# A nanobody against a BolA-like protein

The target is a eukaryotic BolA-like protein: MHAALAARLDAVHVKVTDVSGGCGSMFDIEVASEQFEGQSRVKQHRMVNEILKEEIKSMHGLTIRTMTPTQFANKA

The starting nanobody, numbered sequentially rather than by an antibody scheme: QVQLQESGGGLVQAGESLRLSCAASGGTSSIRLMGWFRQAPGKEREFVASIVVRSGRTYAMDFVKGRFTISRDNSKNTLYLQMNSLKPEDTAVYYCAAVSLSRDYEYGESKDYWGQGTQVTVSS

This is the structural model for those sequences.
Amino acid sequence: MHAALAARLDAVHVKVTDVSGGCGSMFDIEVASEQFEGQSRVKQHRMVNEILKEEIKSMHGLTIRTMTPTQFANKA
Amino acid sequence: QVQLQESGGGLVQAGESLRLSCAASGGTSSIRLMGWFRQAPGKEREFVASIVVRSGRTYAMDFVKGRFTISRDNSKNTLYLQMNSLKPEDTAVYYCAAVSLSRDYEYGESKDYWGQGTQVTVSS
Repeated sequence: MHAALAARLDAVHVKVTDVSGGCGSMFDIEVASEQFEGQSRVKQHRMVNEILKEEIKSMHGLTIRTMTPTQFANKA
Repeated sequence: QVQLQESGGGLVQAGESLRLSCAASGGTSSIRLMGWFRQAPGKEREFVASIVVRSGRTYAMDFVKGRFTISRDNSKNTLYLQMNSLKPEDTAVYYCAAVSLSRDYEYGESKDYWGQGTQVTVSS
């Protein structure tokens, strides 16, 4: 998941957290990419879902946060 | 481990210019985003400007827009901040920062790296 998001979104930040206590069934995903510039939140999340569509089939829970590089930098 | 070292700070008068440099070493191929932050005495550290390493696209806060220019020399792994028309309000310690992607296989988080800072003092 991490490598796919980093490569296909040309991401500047990726965080993939297993929030299911190590069971690999529930994830929290944070990603920053300039490909999100000018895109609605819905479209940004759809881009992530399309990249991970095979992995999502085995998940019971998924939370996605998308941001632009500027939004990520300001959060620091 | 990425290491960042700033240089180019000093004392200048209002209206003058300075150019800050930040040399990056160690694991630099993993750096995706670099930027400058500043911290004035008694204030919180604030974002100034950033550059996306691969695209070269830059972002700067409105309070420095038109006066400061961020740039990067890919061949030297060096980040620059050209600061023109300096004001006393720009007095701060300036920090270089870099974001690298984790090398963890399935799970990972980007890592933030910081320089030690360089003092910029602008007298009126």

All structures and binding effects described here, however plausible, are computed rather than measured.

## 1. L101F+Y107I

This variant ranks lower than the starting design, which remains the incumbent. In CDR3, L101 rests against target A6, V12 and V14, where a helix meets a strand, while Y107 only grazes target V16. The variant cannot be placed reliably on the target. Phenylalanine may be too bulky for the leucine's site, but the two mutations are not separated.

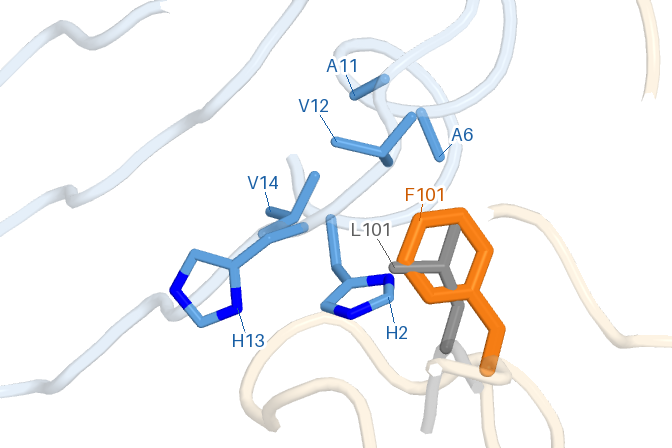
L101F near target A6, V12 and V14, with the old side chain gray, the new one orange and target residues blue. Each close-up shows one of several predicted models, with close polar atoms joined by dashes; the text follows the consensus of the predictions, so the two can differ.

## 2. R54G+V99L+E109K

Predicted affinity decreases, and all three mutations are dropped. In the incumbent, R54 forms a salt bridge with target D10, V99 touches target F72, and E109 lies along target K15. The variant's pose is uncertain, although deleting a salt bridge and putting one lysine beside another are both plausible costs.

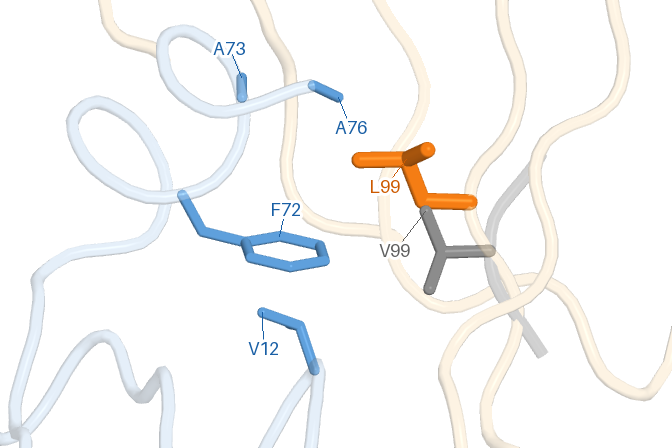
V99L with target V12, F72, A73 and A76.

## 3. Y59A+R103Y

The pair is computed to be favorable and gives a new incumbent. R103 had no stable contact, whereas Y103 lies across target A3, A6 and A7, a helical face of methyl groups that should suit a ring better than a charge. In CDR2, A59 keeps the contact with target T70 but gives up those with P69 and E37, the latter a hydrogen bond. Either mutation could contribute to the gain.

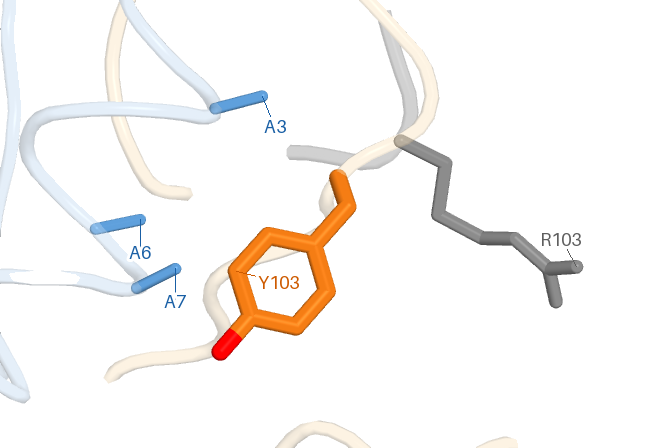
R103Y beside target A3, A6 and A7, with the old binder laid onto the new pose.

## 4. V52N

This single mutation is computed to be strongly unfavorable and is discarded. V52, in CDR2, nestles against target V12, E34 and P69, and with asparagine no dependable pose emerges. The site probably needs a compact nonpolar group, since an amide would shed water with few hydrogen bonds in return.

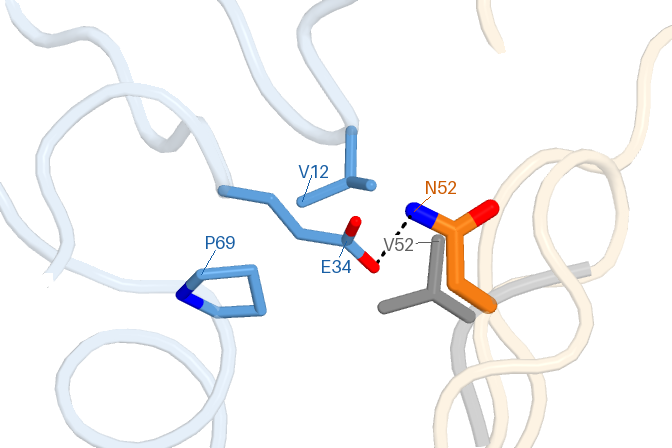
V52N among target V12, E34 and P69.

## 5. L33Y+R54A

The variant ranks far lower, so the incumbent stays. L33, in CDR1, spans target V12 and F72, and R54 pairs with target D10. The new binding mode is unresolved. Tyrosine may crowd the hydrophobic contact and alanine cannot make the salt bridge, but their shares of the loss are unknown.

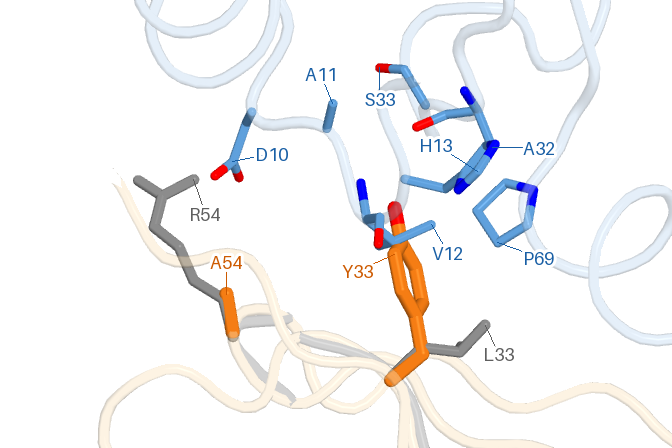
L33Y+R54A near target D10, V12 and P69, with the variant laid onto the earlier design's pose.

## 6. S55L+Y103F

Predicted affinity decreases, and neither mutation is kept. S55 hydrogen-bonds to target E34, and Y103 covers the three helical alanines. With no trustworthy pose for the variant, I can only infer that replacing a hydroxyl with leucine beside a carboxylate costs more than the conservative ring change.

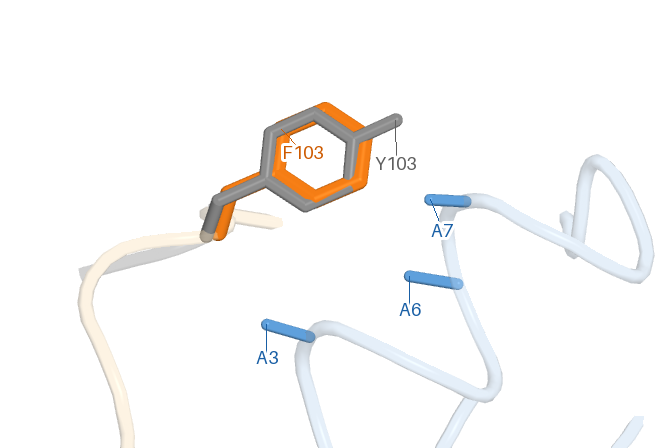
Y103F over target A3, A6 and A7.

## 7. A59Y+V99I

This variant ranks lower and is set aside. Y59 touches target T70 just as alanine did, and I99 touches target F72 just as valine did, so the added bulk finds no new partners. Meanwhile, binder R57 loses its salt bridge with target E34, which may account for the decline.

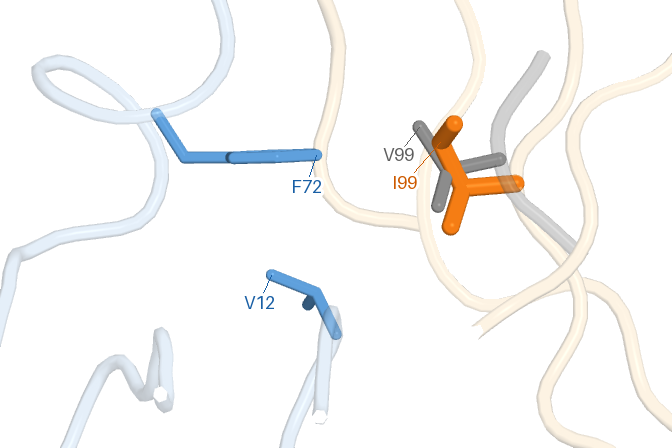
V99I beside target V12 and F72.

## 8. R32I+V52L

The combination is computed to be strongly unfavorable, leaving the incumbent unchanged. R32 hydrogen-bonds to the backbone of target A11 and leans on target V12. Isoleucine cannot make that bond, and leucine may overfill the site V52 occupies by target P69. The model gives no clear pose to decide between these explanations.

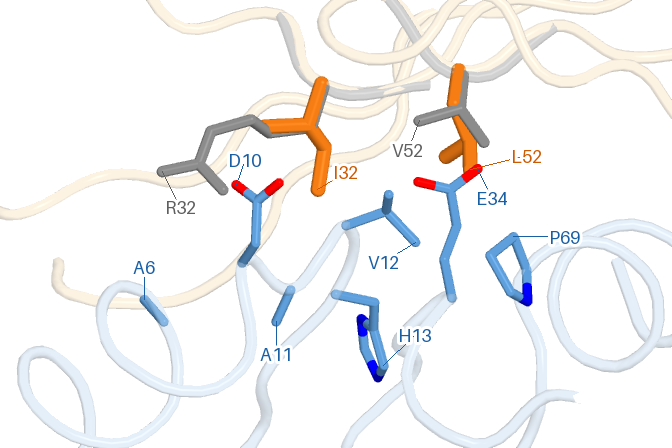
R32I+V52L near target A11, V12, E34 and P69, with the variant laid onto the earlier design's pose.

## 9. D112A

Predicted affinity increases, and D112A is carried forward. D112 only brushes target F72, and alanine makes no lasting contact. Elsewhere in CDR3, E106 gains a main-chain hydrogen bond with target H2. The benefit looks indirect: removing a charge near an aromatic surface may let the loop settle differently.

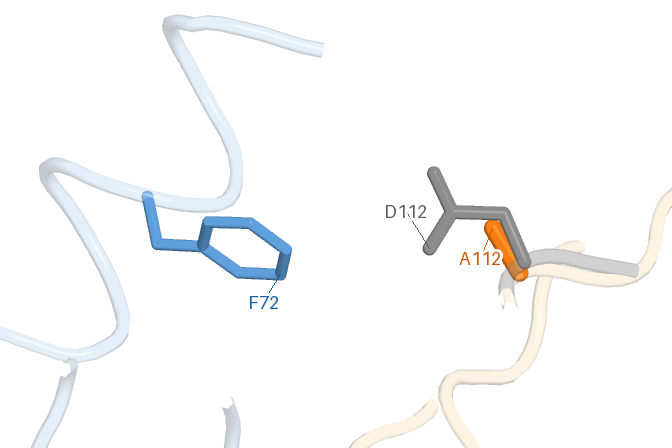
D112A near target F72.

## 10. Y103L+Y105I

This variant ranks far higher and takes over as the incumbent. L103 touches only target A6, less of the helix than tyrosine covered. However, where Y105 merely skimmed target H2 and A3, I105 sits against H2 and forms a backbone hydrogen bond with A3. Smaller aliphatic side chains may let the loop draw closer to the start of the helix, though the gain belongs to the pair.

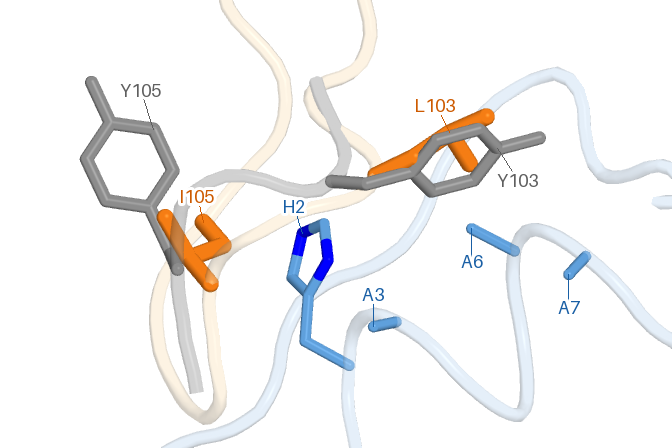
Y103L+Y105I along target H2, A3, A6 and A7.

## 11. V99F+L101I+K111S

The three mutations are computed to be favorable together, and all join the incumbent. F99 keeps the contact with target F72 and extends to A76. I101 retains target A6, H13 and V14 but releases A11, and position 111 has no persistent contact before or after. Binder S102 also loses a backbone hydrogen bond to target H2. The wider reach of F99 is an appealing explanation, but it is not tested alone.

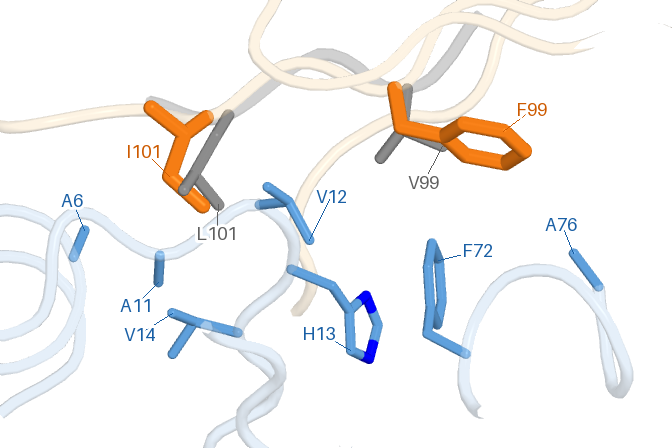
L101I and V99F with target A6, H13, V14, F72 and A76.

## 12. A59Y+L103I

Predicted affinity decreases, so A59 and L103 stay. Y59 trades the contact with target T70 for hydrogen bonds to E34 and E37, and binder S102 regains its bond to target H2. L103, which in the incumbent touches target A6 and A7, becomes an isoleucine that scarcely reaches A3. The added hydrogen bonds apparently do not repay the lost nonpolar contacts.

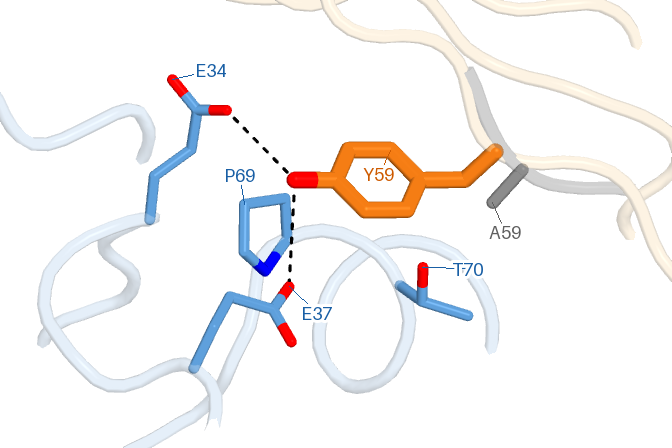
A59Y near target E34, E37, P69 and T70.

## 13. G108V

The variant ranks far lower and is dropped. The backbone of G108 hydrogen-bonds to target H2 and to the main chain of target V16. Valine touches target H2 and A3 but makes neither bond. The disturbance spreads: I101 shifts from target V14 to A11, and L103 leaves target A6 and A7. The loop probably needs glycine's small size or conformational freedom here.

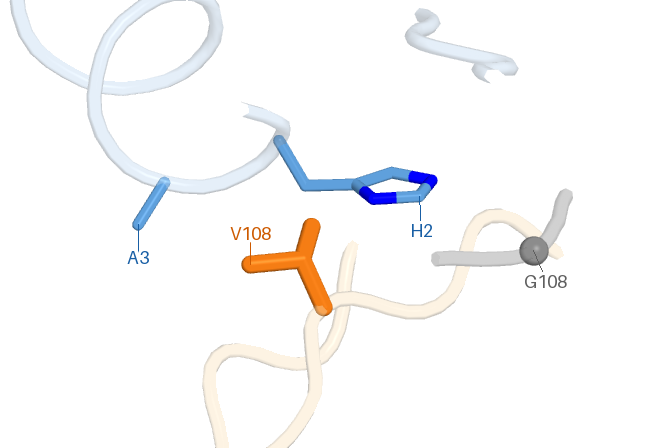
G108V beside target H2 and A3, with the old binder laid onto the new pose.

## 14. R32V

Predicted affinity is essentially unchanged, and the incumbent keeps R32. Valine preserves the contact with target V12 and gives up the hydrogen bond to the A11 backbone, which therefore seems dispensable. This makes V52L the likelier cause of the loss in variant 8, although both the residue at 32 and the background differ.

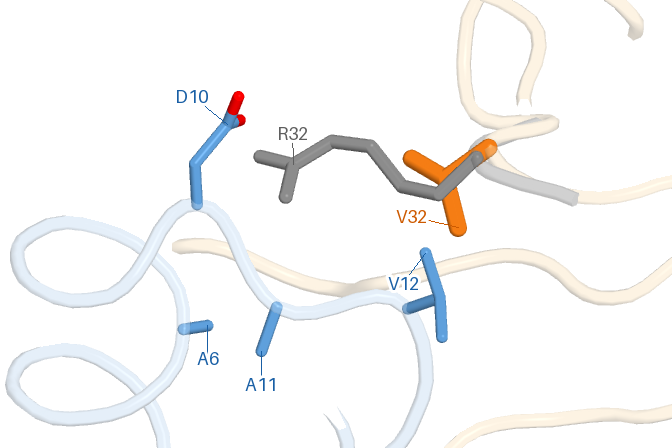
R32V near target A6, D10, A11 and V12.

## 15. I105Y+E109G

This pair is computed to be unfavorable and is not retained. Y105 loses isoleucine's hold on target H2 and A3. G109 gains a backbone hydrogen bond to target H2 but forfeits the contact with H13 and the salt bridge with K15. Again I101 moves from target V14 to A11, while L103 slides from target A6 and A7 to A3, suggesting a displaced loop.

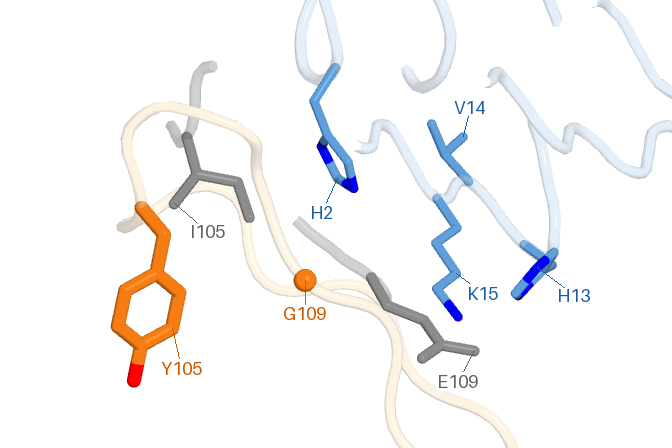
I105Y+E109G with target H2, H13, V14 and K15.

## 16. V52E+S55G

Predicted affinity decreases sharply, and the incumbent stands. V52 touches target E34 and P69, and S55 hydrogen-bonds to that same glutamate. No convincing pose is found, but the mutations would put a negative charge beside target E34 while removing one of its partners.

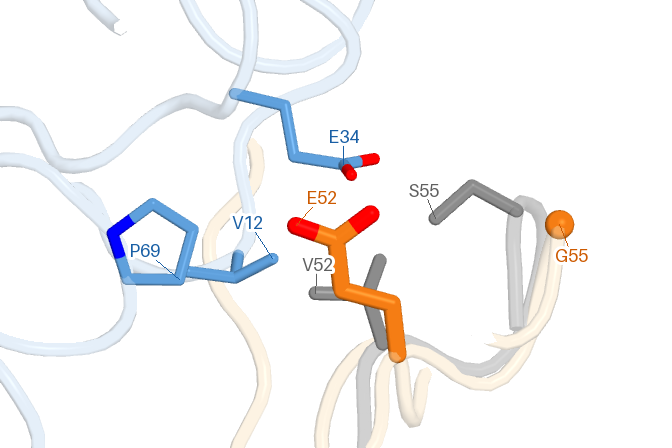
V52E+S55G near target V12, E34 and P69, with the variant laid onto the earlier design's pose.

## 17. S100G+I105F

This variant ranks far lower and is discarded. Position 100 has no regular contact with either residue, though glycine could loosen the loop. F105, like tyrosine, loses target H2 and A3. Binder S110 picks up a contact with target H13, but I101 again exchanges target V14 for A11, and L103 leaves target A6 and A7. The repeated pattern suggests that a ring fits poorly at 105.

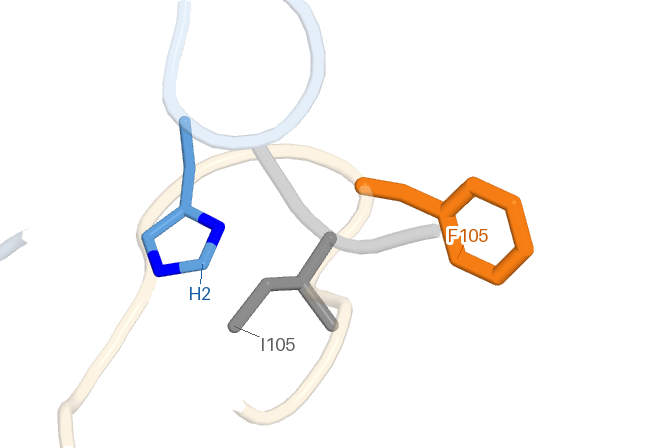
I105F beside target H2.

## 18. I105P

The mutation is computed to be strongly unfavorable, and I105 is retained. Proline makes backbone hydrogen bonds with both target H2 and A3 but loses the side-chain contact with H2. Although binder S102 and S110 gain contacts with target H2 and H13, respectively, I101 loses target V14 and L103 loses target A6 and A7. Position 105 seems to matter for how it seats the surrounding hydrophobic residues, beyond its own hydrogen bonds.

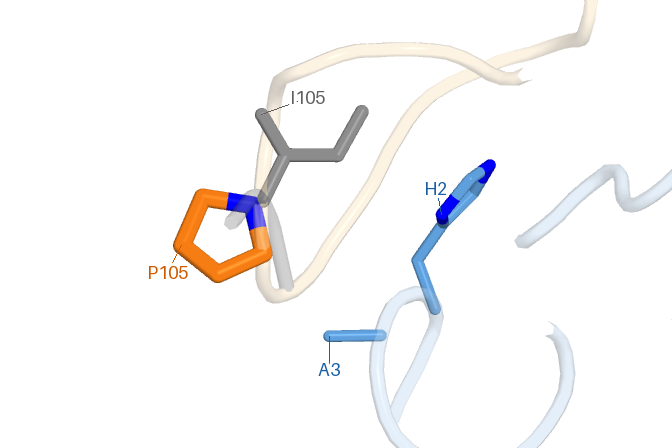
I105P with target H2 and A3.

## What the predictions favor

The best design is variant 11, which ranks far above the start and has a confidently predicted interface. It carries Y59A+V99F+L101I+R103L+Y105I+K111S+D112A.

Its sequence is: QVQLQESGGGLVQAGESLRLSCAASGGTSSIRLMGWFRQAPGKEREFVASIVVRSGRTAAMDFVKGRFTISRDNSKNTLYLQMNSLKPEDTAVYYCAAFSISLDIEYGESSAYWGQGTQVTVSS

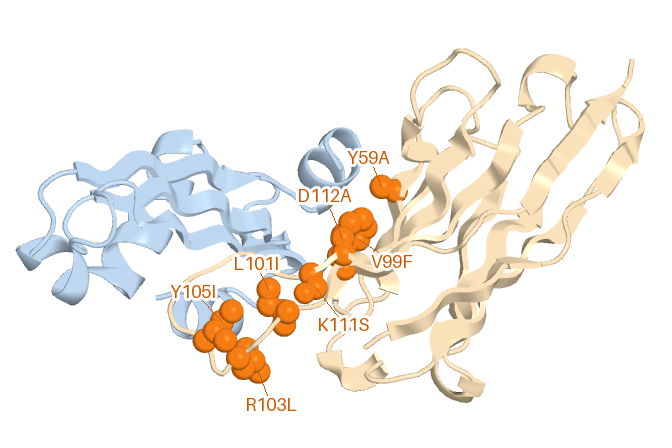
The final complex, with the target pale blue, the binder pale orange and side chains that differ from the start as orange spheres.

The predictions favor a CDR3 that combines aliphatic side chains with backbone pairing. Binder I101 lies against target A6, H13 and V14, L103 against target A6 and A7, and I105 against target H2. The main chains of binder residues 105, 106, 108 and 110 hydrogen-bond to the target's N-terminus and to its strand at V14 and V16. Binder Y107 meets target M1 and F27, and E109 pairs with target K15.

A second nonpolar patch, target F72, A73 and A76, accommodates binder F99, L33 and the framework residues F37 and F47. In CDR2, the favored arrangement is compact V52 against target P69 and small A59 against target T70, with R54 pairing with target D10, and S55 and R57 engaging target E34. Binder position 32 accepts arginine or valine against target V12, and alanine is preferred to aspartate at 112.

The clearest things to avoid, each tested alone, are asparagine at binder position 52, valine at 108 and proline at 105. Combined mutations also argue against a larger or charged residue at 52, an aromatic ring at 105, and removing the partners of target D10, E34 or K15. Above all, the predictions disfavor changes that pull binder I101 and L103 off the target's strand and helix, even when they add contacts elsewhere.